The starting design is a nanobody against a lipocalin-like domain-containing protein from Flavobacteriaceae. It sits on the target's strands and adjoining loops. All structures and outcomes here come from computation, and none has been measured.

Starting design: EVQLVESGGGVVQPGGSLRLSCAASGFTLRRFDMSWVRQAPGKGPEWVSSILGEDDFTLYADSVKGRFTISRDNSKNTLYLQMNSLRPEDTALYYCARDFKGFIPSLGHGHFDHSSQGTLVTVSS

Target: MKNLILLLIIGMSLSCCNNDDDNNTQNPIDQLPPATQTGEQTFGCLINGEAFVPPSFGSNAPGAFYQFVDGAYTLSIYGSNSGGLNLKSINIGCIDAPIIEETSYELTSYGSSNYFGRYNIGGGITFSGTTTTEIPGTLTITNFDPDNFIISGTFEFTVLDDDGSEIHITNGRFDMNYTN

Predicted starting complex, target first:
Amino acid sequence: MKNLILLLIIGMSLSCCNNDDDNNTQNPIDQLPPATQTGEQTFGCLINGEAFVPPSFGSNAPGAFYQFVDGAYTLSIYGSNSGGLNLKSINIGCIDAPIIEETSYELTSYGSSNYFGRYNIGGGITFSGTTTTEIPGTLTITNFDPDNFIISGTFEFTVLDDDGSEIHITNGRFDMNYTN
Amino acid sequence: EVQLVESGGGVVQPGGSLRLSCAASGFTLRRFDMSWVRQAPGKGPEWVSSILGEDDFTLYADSVKGRFTISRDNSKNTLYLQMNSLRPEDTALYYCARDFKGFIPSLGHGHFDHSSQGTLVTVSS
Repeated sequence: MKNLILLLIIGMSLSCCNNDDDNNTQNPIDQLPPATQTGEQTFGCLINGEAFVPPSFGSNAPGAFYQFVDGAYTLSIYGSNSGGLNLKSINIGCIDAPIIEETSYELTSYGSSNYFGRYNIGGGITFSGTTTTEIPGTLTITNFDPDNFIISGTFEFTVLDDDGSEIHITNGRFDMNYTN
Repeated sequence: EVQLVESGGGVVQPGGSLRLSCAASGFTLRRFDMSWVRQAPGKGPEWVSSILGEDDFTLYADSVKGRFTISRDNSKNTLYLQMNSLRPEDTALYYCARDFKGFIPSLGHGHFDHSSQGTLVTVSS
């Protein structure tokens, strides 16, 4: 039946369209990687409610470093994405401060013995912002496995733009193999 | 436009000193981690020193610790490397670099978004 075959083809096409049922109304949290703890090499968050998921490969791929250099351990967890017109990057870290599994830390000013969050646009040319003691963020380390070089956690923080408006980094998660 | 312009390279005898400068424009130097990196003839990039955060926390490679001092003058938007007790193995192209991904001491350029062209330092008699 020619009409029956056409109905099946149209039905399949409608099912495919329904699987992409709205690019602009898709729940942004559902675009983020799951908050695993096994070294899946994932990083994601919402930036003002918009999904930010770095590519899995290339120069923008996420990374984690936890290294002992010149008498200090430093942590850097980062992701970047050339979404839209400007390169965006997120960096969470600490300078000469402890990392303990199943512990939450306040993201405050960028400095030694502190934990911090940073958000840059255009490599900091368009915008550069960090957490402050006045508007602290949160970093939670959910797994820290130095035997397998795994660091996993969640984060959220707010920075102010040049107008003093808030930029919200929310639902942050990472599950990384780190370089020491 | 972001620019990093270094100066102060040259030829010096063993045991001598040089001071390198790196003038930054198009961004506020204090907001970024800054590094000095060198590349000797026939070798890959080698991290030398970094200055981190707004409190100017400094770190040095073992090969230069005690001889080199990194600093910056944020009012002049300029980064410095004071190199003392220079040795022939310090001969290299030296350049400054800005890190946007956070401090990464293990390798040179993989994570820098901007670097200077470099200034040659030659240590020989």

Numbering is sequential along each chain. Binder Arg31 and Asp33 make polar contacts, while the long loop carrying binder Phe100 to His111 lies across the strands. Each step mutates the working design, the best so far.

## Step 1: D33Y

Binder Asp33 hydrogen-bonds to target Tyr110 and forms a salt bridge with target Arg118. Can you tell whether binding to the target gets worse or better with the D33Y variant?

Prediction: Far worse, most likely. No reliable complex emerges. Tyrosine probably crowds the site, and it offers the arginine no opposite charge. Asp33 stays.

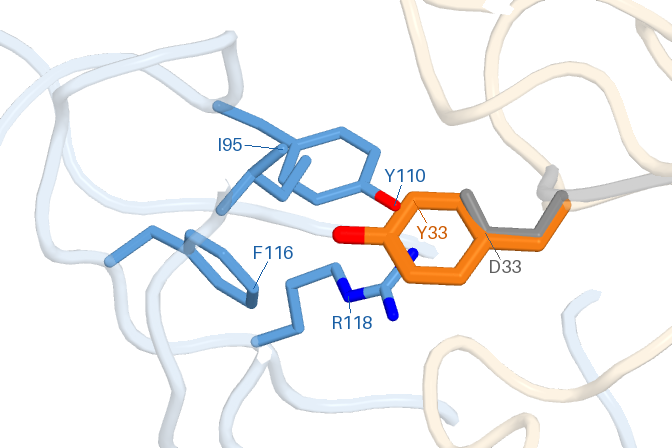
D33Y overlaid on the earlier pose, with the old side chain gray, the new orange, and target Tyr110 and Arg118 blue. The close-ups each come from a single predicted structure, whose polar contacts are dashed; some don't hold up in repeat predictions, and the text doesn't count them.

## Step 2: R31S

Binder Arg31 hydrogen-bonds to the backbone of target Ser128. Is R31S a gain, a loss or a wash?

Prediction: A large loss. The binder finds no convincing placement, perhaps because serine lacks arginine's reach and charge. The mutation is dropped.

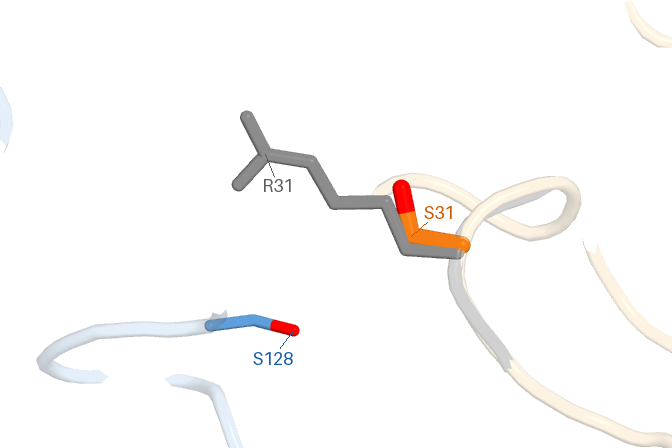
R31S overlaid beside target Ser128.

## Step 3: L29I+H111L

Binder Leu29 has no lasting target contact, while His111 rests against target Phe65 and Tyr78, hydrogen-bonding to the latter. What does L29I+H111L do to the interaction?

Prediction: It tightens the interaction, and both mutations are kept. Neither new residue holds a steady contact, but binder Arg31 gains a hydrogen bond to the backbone of target Leu160. The benefit may be indirect and cannot be assigned to either mutation.

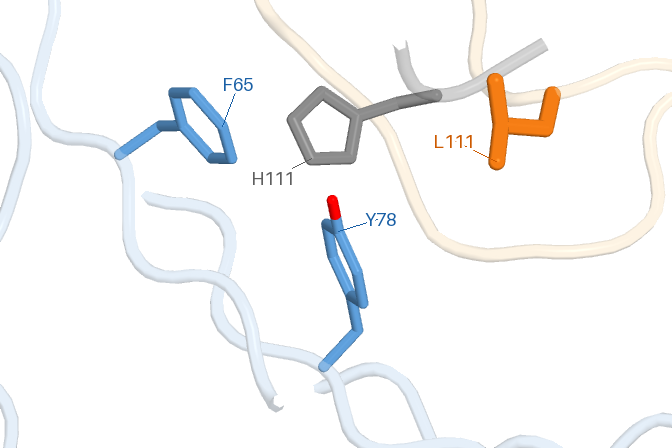
H111L with target Phe65 and Tyr78.

## Step 4: R31W

Binder Arg31 now hydrogen-bonds to target Arg118, Ser128 and Leu160 and pairs with target Asp162. True or false: R31W weakens binding?

Prediction: True, it becomes far weaker, with no dependable pose. Rigid, neutral tryptophan presumably cannot reproduce this polar network. Arg31 stays.

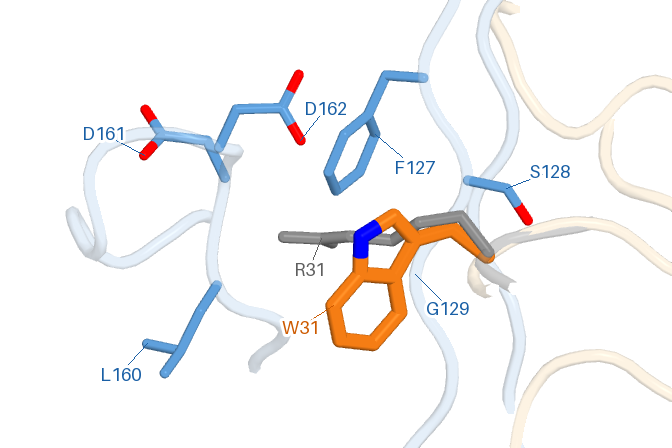
R31W overlaid near target Ser128, Leu160 and Asp162.

## Step 5: F103L+I104A

Binder Phe103 contacts target Thr74 and Ser76, and binder Ile104 leans on target Phe65. Does F103L+I104A improve on the working design?

Prediction: No, it is a large setback and is discarded. The binder's placement becomes uncertain. Shrinking both side chains may leave this version of the loop poorly supported.

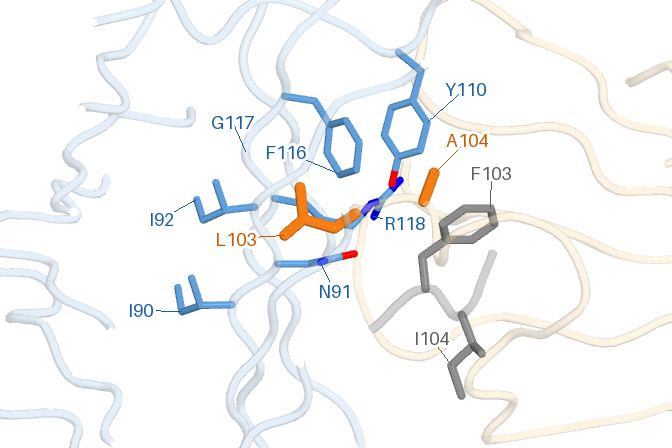
F103L+I104A overlaid near target Asn91, Tyr110 and Phe116.

## Step 6: R31K+D55S+F100L

Binder Arg31 holds its polar network, Asp55 hydrogen-bonds to target Ser109, and binder Phe100 nestles around target Leu87 and Asn120. Does R31K+D55S+F100L make the binder stick better?

Prediction: Yes, binding improves, and all three carry forward. Lys31 retains the salt bridge to target Asp162, Ser55 only grazes the target, and Leu100 preserves backbone hydrogen bonds to target Ser89 and Asn120. Binder Phe103 gains packing against target Ile95, Tyr110 and Phe116, which may explain the trio's benefit.

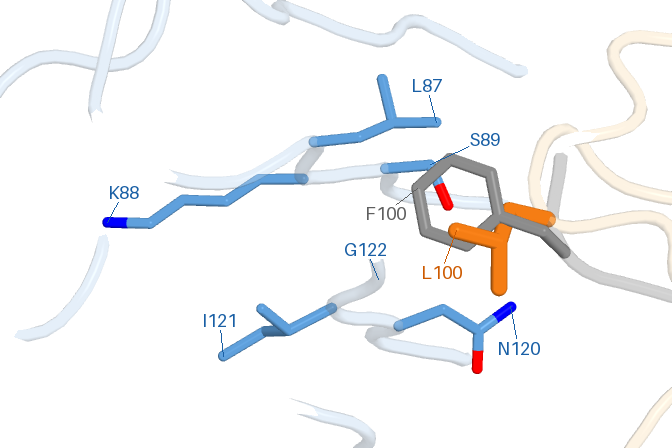
F100L among target Leu87, Ser89 and Asn120.

## Step 7: K31R+E54D+L100F+H109R

Binder Lys31 and Leu100 make the contacts just described, Glu54 brushes target Tyr110 and Thr130, and binder His109 has no regular partner. Does binding to the target get worse or better with K31R+E54D+L100F+H109R?

Prediction: Much worse, most likely, and the set is rejected. No clear pose remains. Two mutations restore previously tolerated residues, which casts suspicion on E54D, H109R or the combination without isolating a cause.

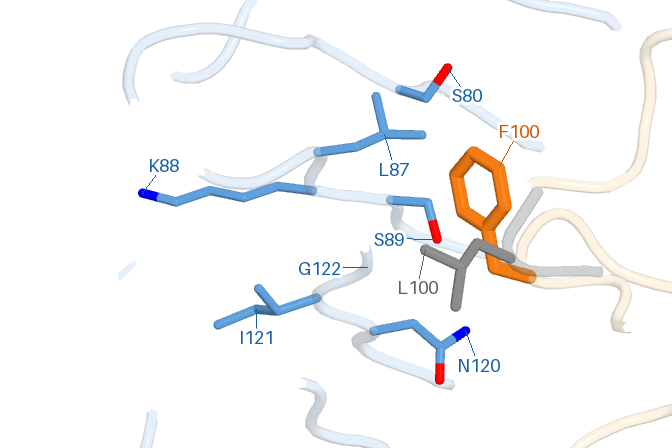
L100F with target Leu87, Ser89 and Asn120.

## Step 8: K31A+G102P+S106D

In the binder, Lys31 pairs with target Asp162, Gly102 skims target Ser76 and Asn91, and Ser106 hydrogen-bonds to target Gln67. K31A+G102P+S106D: gain, loss or wash?

Prediction: A heavy loss, with no trustworthy complex. Removing the lysine, constraining the loop with proline or adding an acid could each contribute. None is kept.

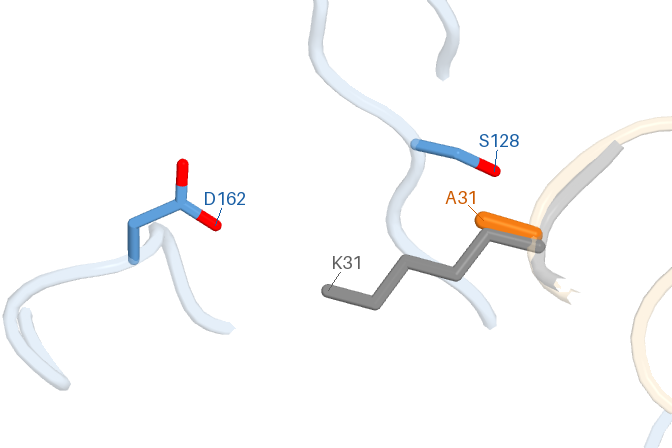
K31A overlaid beside target Ser128 and Asp162.

## Step 9: K101F+P105G

Binder Lys101 touches target Tyr78 and hydrogen-bonds to the backbone of target Ser59, while binder Pro105 meets target Gln67. How does K101F+P105G affect the interaction?

Prediction: It loosens the interaction, so the pair is dropped. Phe101 lies against target Tyr78, Ser80 and Ser89 without the hydrogen bond, and Gly105 makes no lasting contact. Binder Phe103 also leaves target Tyr110 and Phe116, suggesting a shifted or more flexible loop.

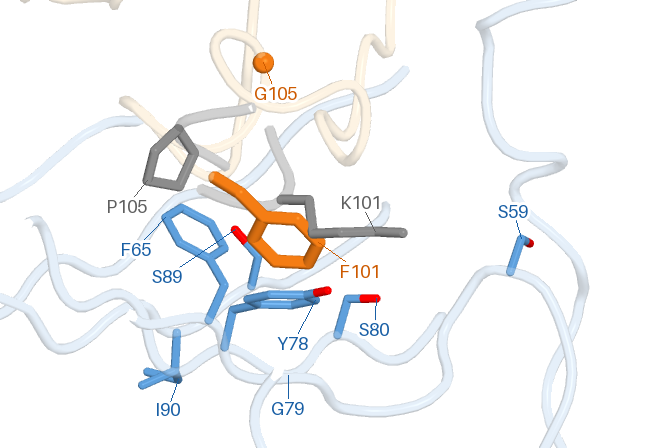
K101F+P105G with target Ser59, Tyr78, Ser80 and Ser89.

## Step 10: D33L

Binder Asp33 still engages target Tyr110 and Arg118. True or false: D33L makes a weaker binder?

Prediction: True, far weaker, and Asp33 stays. Leu33 hardly contacts either partner. Since leucine is much nearer aspartate's size than tyrosine is, the lost charge and hydrogen bond probably matter more than bulk.

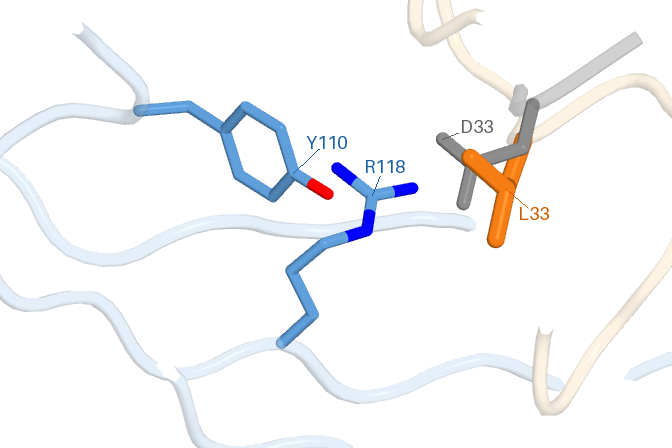
D33L beside target Tyr110 and Arg118.

## Step 11: L107M

Binder Leu107 has no consistent contact with the target. Is L107M an improvement on the working design?

Prediction: Yes, an improvement, and it is adopted. Met107 has no steady partner here either, while binder Lys31 loses its salt bridge and binder Phe103 leaves target Ile95. The contacts do not explain the gain.

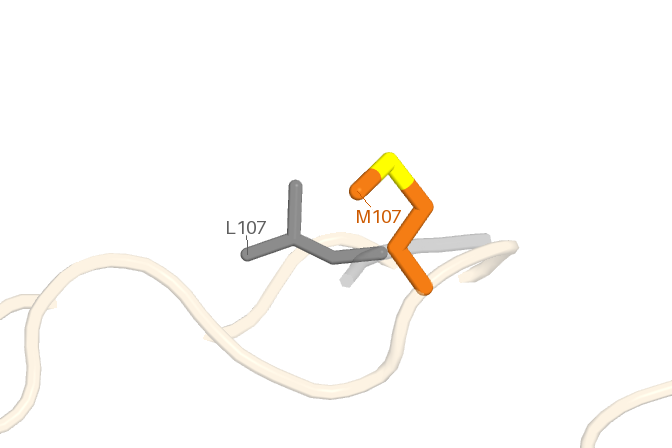
L107M, with no target residue close enough to draw.

## Step 12: P105Q

Binder Pro105 now sits among target Phe65, Gln67, Val69 and Thr74. Does P105Q help the binder stick?

Prediction: No, it makes binding much worse. Gln105 keeps only target Phe65, and binder Phe103 and Ser106 lose backbone hydrogen bonds to target Ser76 and Gln67. Proline's ring probably shapes the loop for those bonds, and it stays.

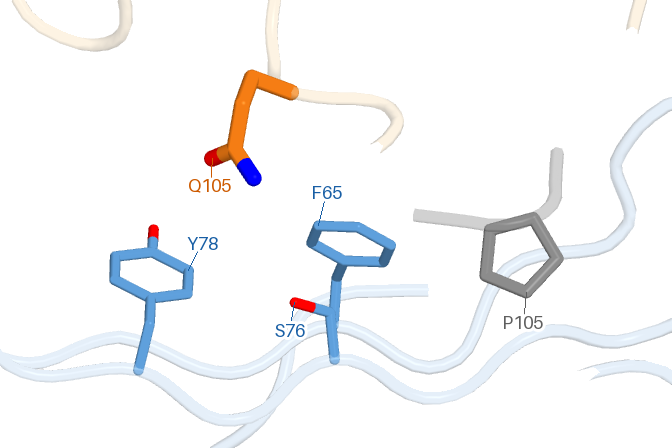
P105Q near target Phe65, Ser76 and Tyr78, with the old binder overlaid on the new pose.

## Step 13: F103L

Binder Phe103 contacts target Thr74, Ser76, Tyr110 and Phe116. Can you tell whether binding gets worse or better with F103L alone?

Prediction: Far worse, most likely, so it is set aside. Leu103 reaches target Thr74, Ile95, Tyr110 and Phe116 but loses the backbone bond to target Ser76. Binder Pro105 and Ser106 also lose contacts, so in this loop the ring may position its neighbours.

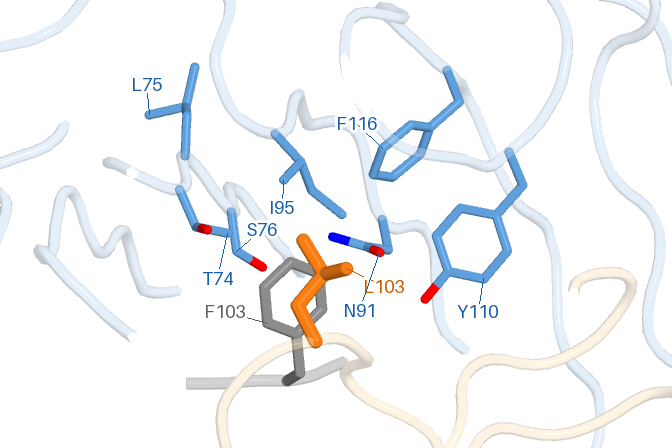
F103L among target Thr74, Ser76, Tyr110 and Phe116.

## Step 14: F27R+F32R

Binder Phe27 lightly touches target Thr126, and binder Phe32 covers target Thr126, Phe127 and Ser128. Is F27R+F32R a gain, a loss or a wash?

Prediction: A large loss, leaving no credible pose. Replacing both rings with charges may spoil this packing or the binder's own loop structure. Both phenylalanines remain.

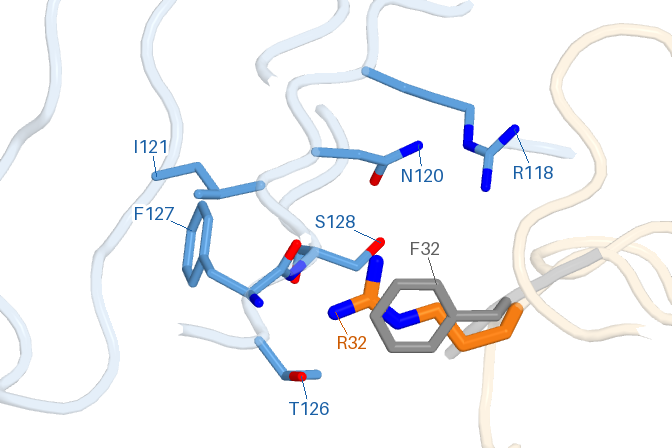
F32R overlaid near target Thr126, Phe127 and Ser128.

## Step 15: K101N+F103L+I104A+H109R

Binder Lys101 hydrogen-bonds to target Ser59, Ala61 and Ser89. Binder Phe103 sits by target Thr74 and Phe116, binder Ile104 meets target Phe65 and Tyr78, and binder His109 lacks a steady partner. What does K101N+F103L+I104A+H109R do to the interaction?

Prediction: It tightens the interaction, and all four are kept. Asn101, Ala104 and Arg109 gather on target Tyr78, while Leu103 fits against target Thr74, Ile95 and Phe116. Three of these mutations appear in earlier losing variants, so their effects seem to depend on context. Repacking around the tyrosine may accommodate the smaller residues, but no single mutation can take the credit.

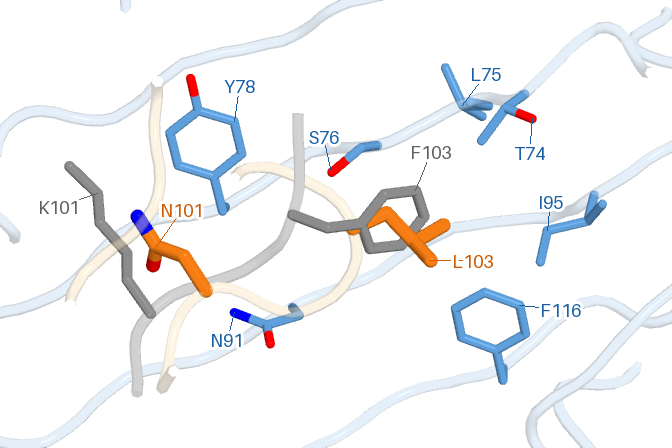
K101N+F103L with target Thr74, Tyr78, Ile95 and Phe116.

## Step 16: F57S+R98Y+D113N

Binder Phe57 rests on target Ile95 and Ser112. Binder Arg98 and Asp113 hydrogen-bond to target Thr126 and the target's Gly123 backbone, respectively. True or false: F57S+R98Y+D113N weakens binding?

Prediction: True, severely, and the set is rejected. No reliable complex forms, plausibly because packing and polar contacts are disturbed together.

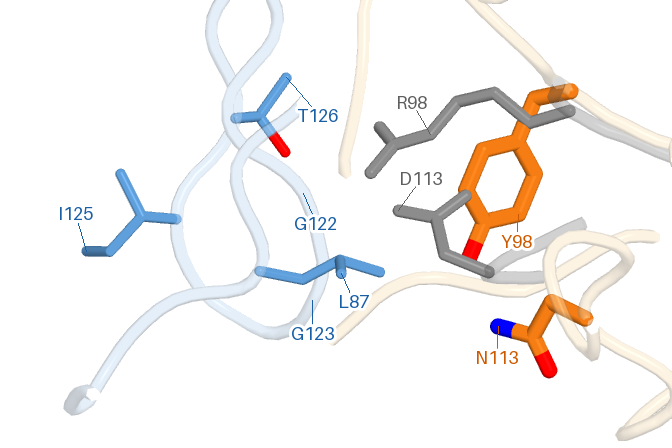
R98Y+D113N overlaid near target Gly123 and Thr126.

## What this target wants

The best design comes from step 15 and is predicted to bind far better than the start, with a confidently modelled interface. It carries L29I+R31K+D55S+F100L+K101N+F103L+I104A+L107M+H109R+H111L.

Final design: EVQLVESGGGVVQPGGSLRLSCAASGFTIRKFDMSWVRQAPGKGPEWVSSILGESDFTLYADSVKGRFTISRDNSKNTLYLQMNSLRPEDTALYYCARDLNGLAPSMGRGLFDHSSQGTLVTVSS

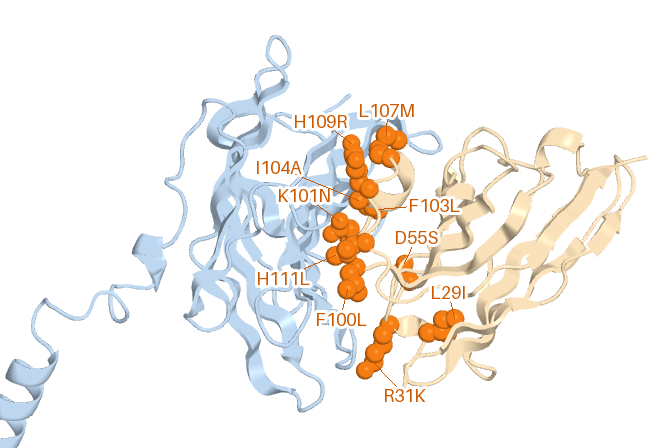
The final complex, with the target pale blue, the binder pale orange and the mutated side chains as orange spheres.

The predictions most clearly favor three binder features: aspartate at 33 for target Tyr110 and Arg118, a long positive side chain at 31 near target Ser128 and Asp162, and proline at 105, probably for loop shape.

They also favor hydrophobic packing, with binder Phe32 on target Phe127, binder Phe57 on target Ile95, and binder Leu100 on target Leu87 and Asn120. Binder Met107 ends up against target Phe65 and Gln67, and binder Arg98 and Asp113 add hydrogen bonds. Binder position 103 prefers phenylalanine to leucine as a single change, yet leucine works alongside Asn101, Ala104 and Arg109, which surround target Tyr78.

The predictions argue against uncharged replacements at binder positions 31 and 33, flexible ones at 105, and arginines at both 27 and 32. Changes in the long loop are best judged together, since a mutation that loses alone can belong to a favorable combination.